# Redesigning a minibinder against a DUF86 protein

The target is a DUF86 domain-containing protein from Chloroflexota.

Target sequence: MTSAERIKQRVKHLHERVERLKSFQAYTLEEYLSDFKLRDAVERNFQVAIESCADIAGYLIAEYGLEQPIERRAVFYVLAGADILENDFADMMAQAVSLRNRLVHLYMTIEPAKMYYYLQNDVVHFERFEALTLAALDEAQE

Starting minibinder sequence: MSKLEEARRVLAELLRRGFKVEGANPDKMSLRQVVTAFFTIVLAPGGREKVSEEDVARFRAIARQ

Structure prediction before any mutation:
């Protein structure tokens, strides 16, 4: 499997997570707050989506012949330095990785209302990353 | 019509509807630049309400070709 094919497979899986997250946007705040299984599903799908973006960024770094960074969240800054992402978007994605690491490694919880806000407002950033990745991949193939 | 041509056309339509992106020129933009401009519009205040879900889906479908 070529590097490009591997990246496209990862984007397909990210897309499926994004569509699932979008389906959860139909719930009201009251429904979300009252349903711990829904809250767990949303948090898990966000964590997986964030992990997928970091993985894809690493594969894009390799596709462009760039140096892999030591820290995982720095993958987005490498892409920004190559003008593949804008700086403020790279900051946002790096912050998402940092948040995910705190949830996984520090066993922290996010206030449910705040997580609901992320669900309603921030899923579009995954859509943006999908589209930018596919555009970058098209431009790299020659 | 190519993926790039289709993406440029969608962006040009949005610009004609009054959306603003600094320095945008669809005829000269790369696919990454068009995608970036599209999401600048979507993420601007009020943009998500003014850019339909159909426009977003259309743009994502173009990118996935």
């Amino acid at each position: 499997m070529t590097s490009a094919e591997r990246i496209k497979q990862r984007v397909k899986h990210l897309h499926e997570r994004v569509e699932r997250l979008k389906s959860f946007q139909a719930y009201t705040l009251e429904e979300y707050l009252s349903d711990f299984k829904l809250r767990d599903a949303v948090e898990r799908n966000f964590q997986v989506a964030i992990e997928s973006c970091a993985d894809i960024a690493g594969y894009l770094i390799a596709e462009y012949g760039l140096e892999q960074p030591i820290e995982r969240r720095a993958v987005f800054y490498v892409l920004a330095g190559a003008d593949i992402l804008e700086n403020d978007f790279a900051d946002m994605m790096a912050q998402a990785v940092s948040l995910r690491n705190r949830l996984v490694h520090l066993y922290m919880t996010i206030e449910p209302a705040k997580m609901y806000y992320y669900l309603q407002n921030d899923v579009v950033h995954f859509e943006r990353f999908e589209a930018l990745t596919l555009a970058a991949l098209d431009e790299a193939q020659e | 019509m190519s993926k790039l041509e289709e993406a440029r056309r969608v962006l040009a339509e949005l610009l004609r509807r009054g959306f603003k992106v600094e320095g945008a020129n669809p005829d000269k933009m790369s696919l990454r630049q068009v995608v970036t401009a599209f999401f600048t519009i979507v993420l601007a205040p009020g943009g998500r309400e003014k850019v339909s879900e159909e426009d977003v889906a259309r743009f994502r479908a173009i990118a996935r070709q």

All structures and outcomes here are computed predictions, untested by experiment.

## Trial 1: F39I

The predicted interaction of the F39I variant loses strength against the parent, which for now is the starting design. The mutation replaces an aromatic ring in the binder's second helix with a smaller, branched side chain. Neither design can be placed reliably on the target, so contacts cannot explain the loss.

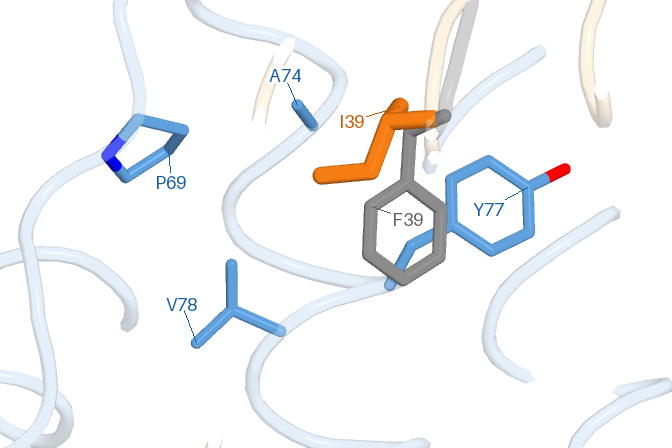
F39I near target Pro69, Tyr77 and Val78, with the parent overlaid on the variant's pose, the old side chain gray, the new one orange and target residues blue. Here and below, any dashes link polar atoms that lie close in one sampled model; the text goes by what most predictions agree on, which may be fewer bonds.

## Trial 2: R32K

For the R32K variant, predicted binding is weaker than the parent's. Lysine keeps the positive charge at this second-helix position but lacks arginine's broad, hydrogen-bonding guanidinium group. The binder's placement is again uncertain before and after, leaving the cause unknown.

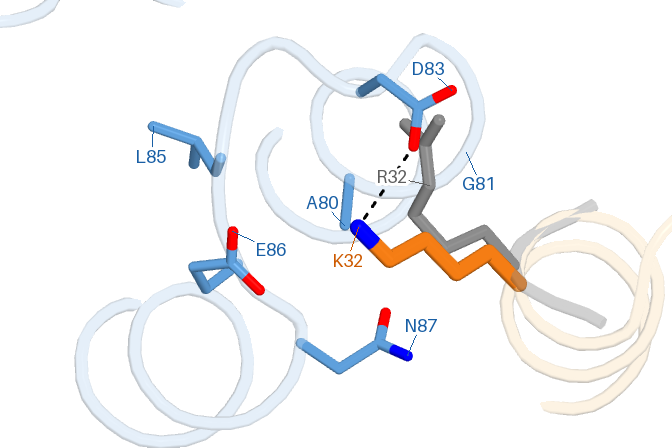
R32K near target Asp83, Leu85 and Glu86, with the parent overlaid on the variant's pose.

## Trial 3: R60Q

Here R60Q raises predicted binding greatly, and the binder takes up a well-defined position. From its third helix, Gln60 rests against target Glu127 and hydrogen-bonds to that residue's backbone and to target Glu130. A neutral amide can sit among these acids without repulsion, although the gain may owe as much to removing the long, charged arginine as to adding glutamine. This variant becomes the parent.

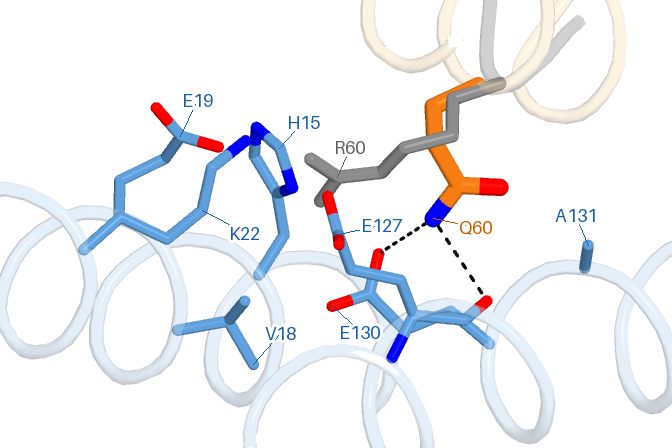
R60Q with target His15, Glu19, Lys22, Glu127 and Glu130.

## Trial 4: R32Q

Modelled binding by the R32Q variant trails far behind the parent's. Binder Arg32 hydrogen-bonds to the backbone of target Asp83 and lies along Ala135, Ala136 and Glu139, holding the last through a salt bridge and a hydrogen bond from its own backbone. With the shorter, neutral glutamine, the binder has no dependable placement, which suggests that arginine's reach and charge help anchor it.

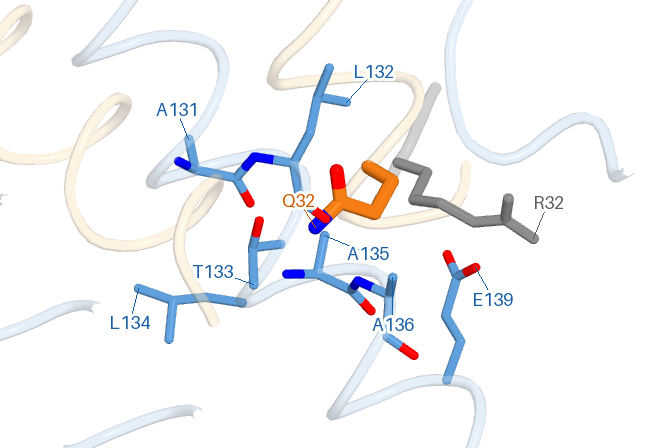
R32Q near target Ala135, Ala136 and Glu139, with the variant overlaid on the parent's pose.

## Trial 5: F39W

Benchmarked against the parent, the F39W variant ranks higher for predicted binding. Binder Trp39 meets target Val124, Glu127 and Arg128, just as phenylalanine does. Elsewhere, binder Leu43 gains contact with target Arg128, while binder Lys3 stops packing against target Asp138. The larger ring may cover more of the valine and the hydrocarbon stems of the charged residues. F39W is carried forward.

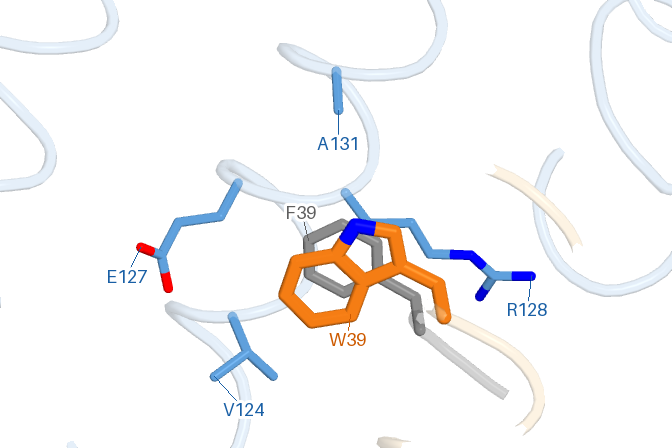
F39W with target Val124, Glu127, Arg128 and Ala131.

## Trial 6: W39F and R64F

With W39F and R64F, predicted binding improves. Binder position 39 returns to phenylalanine and keeps its partners. At the end of the third helix, Arg64 contacts target His15, Glu130 and Leu134, forming a salt bridge with the glutamate. Phe64 gives up that bridge and settles against target Val11, Lys12, His15 and Leu134, while binder Gln60 regains its hydrogen bond to target Glu130.

This variant differs from the trial 3 design only by R64F, so its advantage over that design belongs to Phe64, probably because a ring suits this partly nonpolar patch. It becomes the parent.

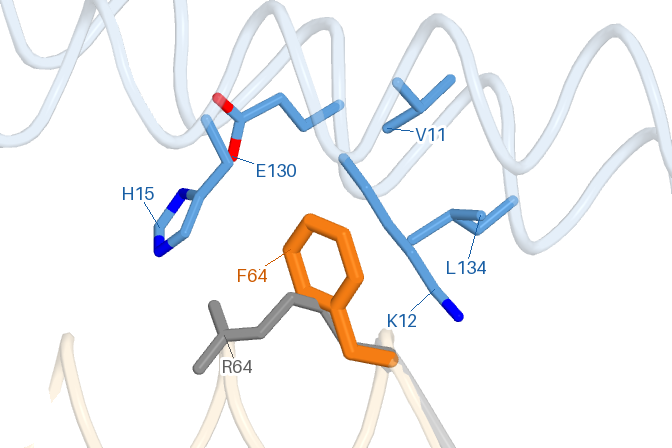
R64F with target Val11, Lys12, His15, Glu130 and Leu134.

## Trial 7: R32T

The computed interaction of the R32T variant loses strength against the parent. Binder Thr32 hydrogen-bonds to target Glu139 through its backbone and side chain. However, it lacks arginine's salt bridge, its bond to the backbone of target Asp83 and its packing along Ala135 and Ala136. Local hydrogen bonding seems an incomplete substitute for that long reach.

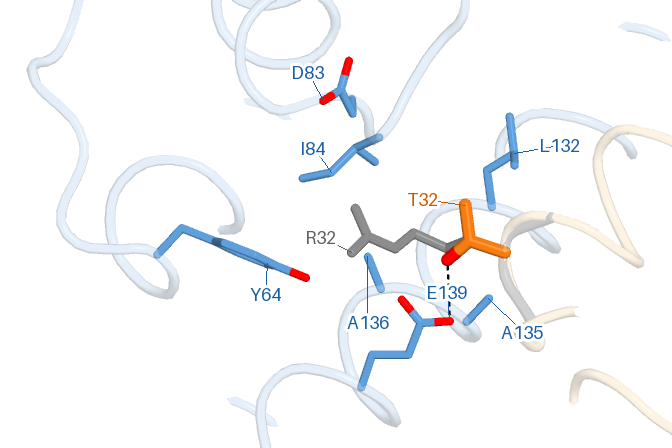
R32T with target Asp83, Ala135, Ala136 and Glu139.

## Trial 8: F59Y

For the F59Y variant, binding is predicted to be much weaker than the parent's. Phe59, in the binder's third helix, only grazes target Ala131, and Tyr59 makes no consistent target contact. Neighboring binder Gln60 also loses its hydrogen bond to the backbone of target Glu127. The added hydroxyl may disturb how the helix sits, so a residue with little direct contact can still matter.

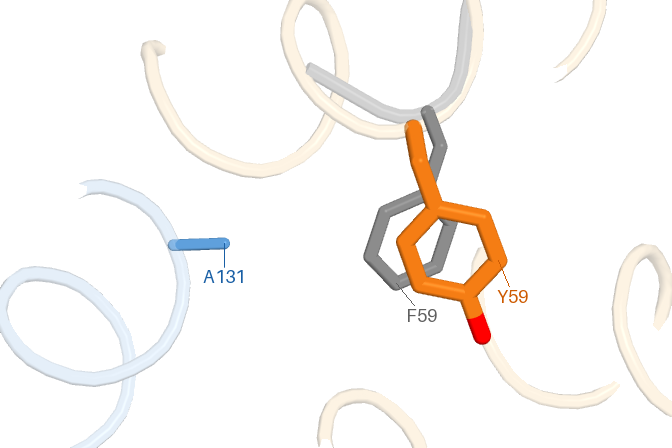
F59Y with target Ala131.

## Trial 9: F64A

Here F64A lowers predicted binding sharply. Binder Phe64 spans target Val11, Lys12, His15 and Leu134, whereas alanine's methyl group scarcely reaches Leu134. Removing the ring leaves the patch largely uncovered, supporting the inference that this packing is a major part of the interface.

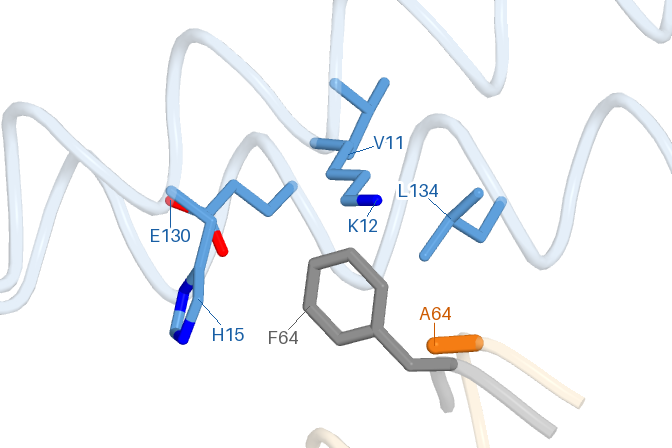
F64A with target Val11, Lys12, His15 and Leu134.

## Trial 10: Q60D

Computed binding by the Q60D variant falls far short of the parent's. Binder Gln60 packs against target Glu127 and hydrogen-bonds to its backbone and to Glu130. Aspartate loses these interactions and brings a negative charge close to target Glu19 and Glu127. Repulsion from this acidic surface is a likely cause.

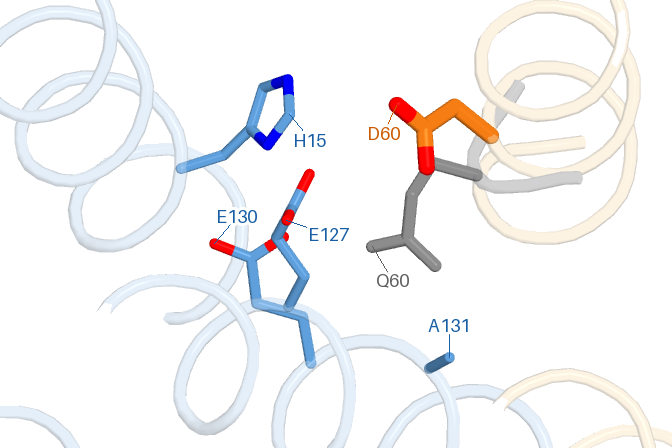
Q60D with target His15, Glu127, Glu130 and Ala131.

## Trial 11: L31N and L43F

Set against the parent, the variant with L31N and L43F ranks far lower for predicted binding. In the parent's second helix, Leu31 touches target Ala135 and hydrogen-bonds through its backbone to Glu139, while binder Leu43 lies against target Val124 and His125. The variant cannot be positioned with confidence. Polarity at position 31 or bulk at position 43 could be responsible, but the trial does not separate them.

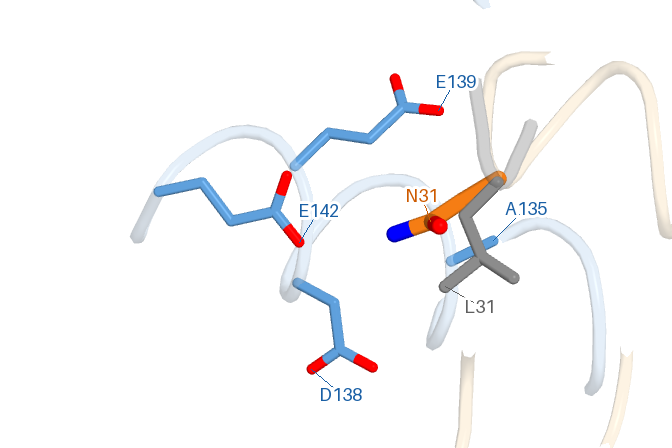
L31N with target Ala135, Asp138, Glu139 and Glu142.

## Trial 12: Q60R

With Q60R, predicted binding weakens greatly. Binder Arg60 looks well supplied with partners, forming salt bridges to target Glu19, Glu127 and Glu130 and a hydrogen bond to His15. Yet it also approaches the positive charge of target Lys22, and glutamine's bond to the Glu127 backbone is gone. The contacts do not fully explain the drop. Repulsion and the cost of confining and desolvating a long, charged side chain may outweigh the salt bridges.

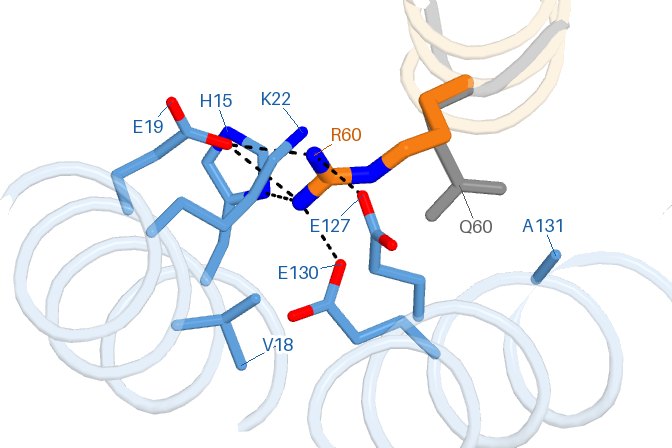
Q60R with target His15, Glu19, Lys22, Glu127 and Glu130.

## Trial 13: K3L and R32A

The modelled interaction of the variant with K3L and R32A loses much of the parent's strength. K3L removes a salt bridge between the binder's first helix and target Asp138. R32A removes the side chain that links target Asp83, Ala135, Ala136 and Glu139. No reliable binding arrangement remains. Earlier changes to binder Arg32 make its loss a plausible cause, though neither mutation is tested alone.

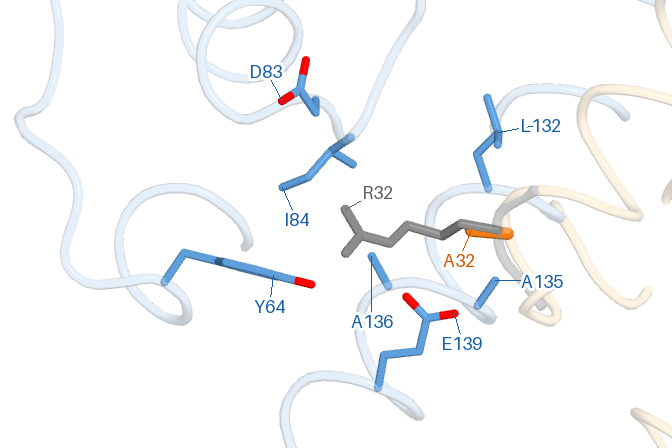
R32A near target Asp83, Ala135 and Glu139, with the variant overlaid on the parent's pose.

## Trial 14: T36N

For the T36N variant, expected binding is on par with the parent's. Thr36, in the binder's second helix, rests against Glu86 in a target loop. Asparagine keeps that contact and adds a hydrogen bond to target Arg128. Such a bond may gain little because it replaces bonds to water. The parent stays unchanged.

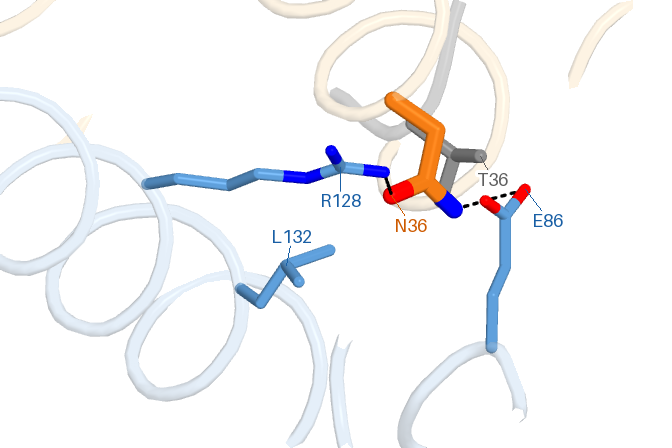
T36N with target Glu86, Arg128 and Leu132.

## Trial 15: L31M

Here L31M keeps predicted binding steady. Binder Met31 covers target Ala135 as leucine does, although the hydrogen bond from its backbone to target Glu139 disappears. Either nonpolar side chain appears adequate over the small alanine, and the parent retains Leu31.

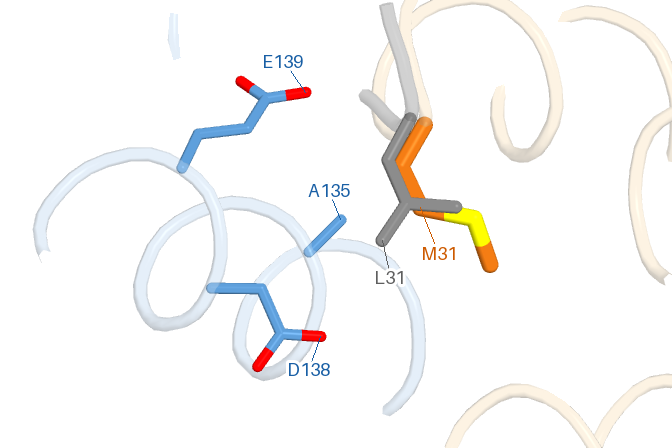
L31M with target Ala135, Asp138 and Glu139.

## Trial 16: Q60V

Predicted binding by the Q60V variant surpasses the parent's. Binder Val60 gives up glutamine's hydrogen bonds and only brushes target Glu127 and Glu130, while binder Ala63 gains packing against target Leu134. A compact, neutral residue may let the third helix settle more snugly. Together with the aspartate and arginine results, this suggests that avoiding charge here matters more than making polar contacts. Q60V joins the parent.

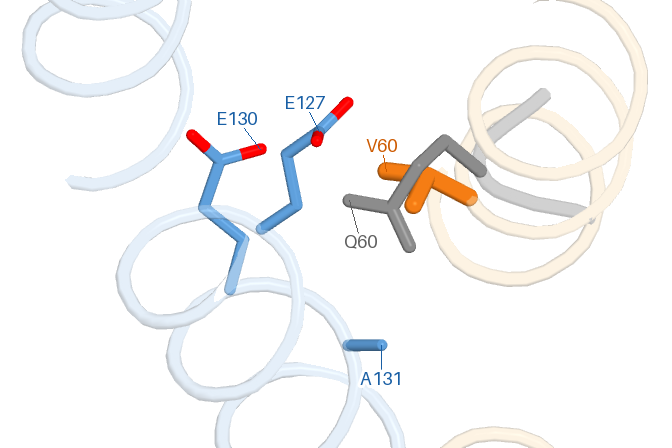
Q60V with target Glu127, Glu130 and Ala131.

## Trial 17: R48L

Compared with the parent, the R48L variant ranks lower for computed binding. Arg48 extends from a binder loop to lie against target Asn121 and hydrogen-bond to its backbone. Leucine is shorter, has no side-chain donor and finds no lasting target contact. The loss probably reflects the release of this polar tether.

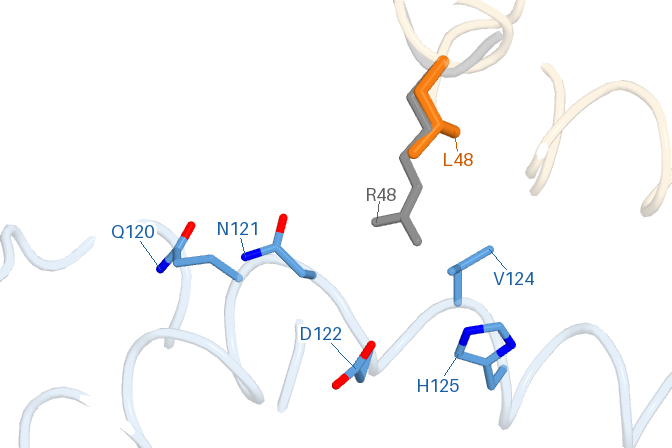
R48L with target Gln120, Asn121 and Asp122.

## Trial 18: V56I and F64Q

With V56I and F64Q, predicted binding weakens. In the binder's third helix, Ile56 skims target Val124 and Glu127 just as valine does. Binder Gln64 keeps contact with target Leu134 and hydrogen-bonds to His15 and Glu130, but loses the ring's packing against Val11, Lys12 and His15. Binder Glu53 also comes near the like-charged target Glu127. Lost packing and added repulsion may both contribute, and neither mutation can be blamed alone.

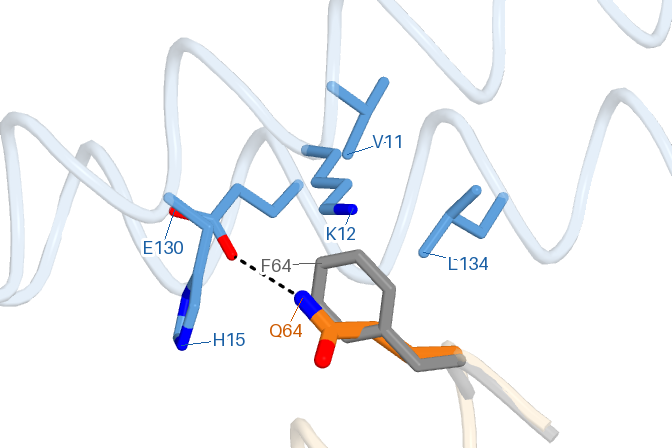
F64Q with target Val11, Lys12, His15, Glu130 and Leu134.

## Trial 19: T36S and F64H

The predicted interaction of the variant with T36S and F64H keeps about the strength of the parent. Binder Ser36 trades packing against target Glu86 for a hydrogen bond to it. Binder His64 loses contact with target Lys12 but still covers Val11, His15 and Leu134, and adds a hydrogen bond to Glu130. Its flat ring may stand in for phenylalanine, although the two mutations could also offset each other. Neither is carried forward.

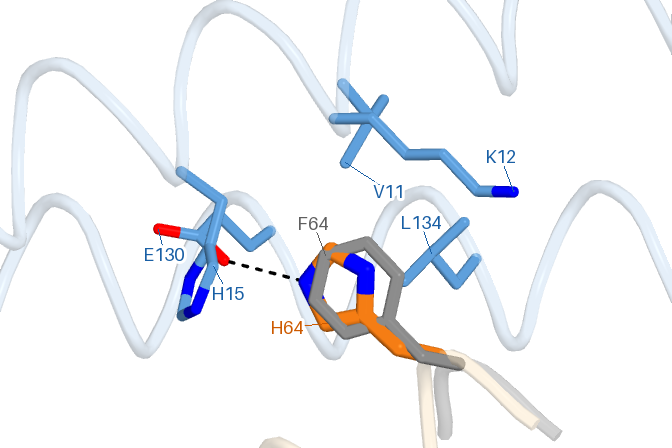
F64H with target Val11, Lys12, His15, Glu130 and Leu134.

## What this target wants from a binder

The best design overall comes from trial 16. It differs from the start by R60V and R64F, has a confidently modelled interface and is predicted to bind far more strongly.

Final sequence: MSKLEEARRVLAELLRRGFKVEGANPDKMSLRQVVTAFFTIVLAPGGREKVSEEDVARFVAIAFQ

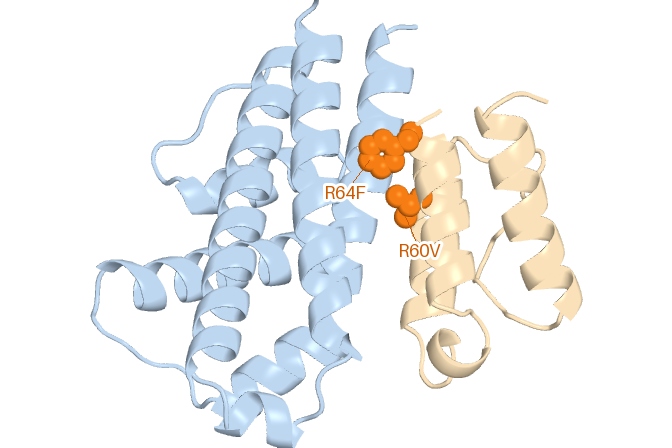
The final complex, with the target pale blue, the binder pale orange and the R60V and R64F side chains as orange spheres.

The predictions favor a binder that lays nonpolar side chains along the target's helices and secures them with well-placed arginines. Binder position 64 prefers a ring over target Val11, Lys12, His15 and Leu134, with phenylalanine the best supported and histidine a possible alternative. Binder position 32 prefers arginine, which reaches from the backbone of target Asp83 to Glu139, and binder Arg48 supplies a tether to target Asn121.

Between these anchors, the models favor phenylalanine or tryptophan at binder position 39, against target Val124, Glu127 and Arg128. Tryptophan helps alongside binder Arg64 but is untested with Phe64. Binder position 60 does best uncharged, with compact valine ahead of glutamine. Binder Val35, Leu43 and Ala63 add nonpolar packing, while Lys3 and Ser30 engage target Asp138 and Glu139 respectively, though their individual contributions are not isolated. Binder position 31 tolerates methionine, and position 36 tolerates asparagine.

The predictions argue against shortening binder Arg32, replacing Arg48 with leucine, removing the ring at position 64, adding a hydroxyl to Phe59, or placing either charge at position 60. On this surface, extra salt bridges and hydrogen bonds do not by themselves ensure stronger predicted binding.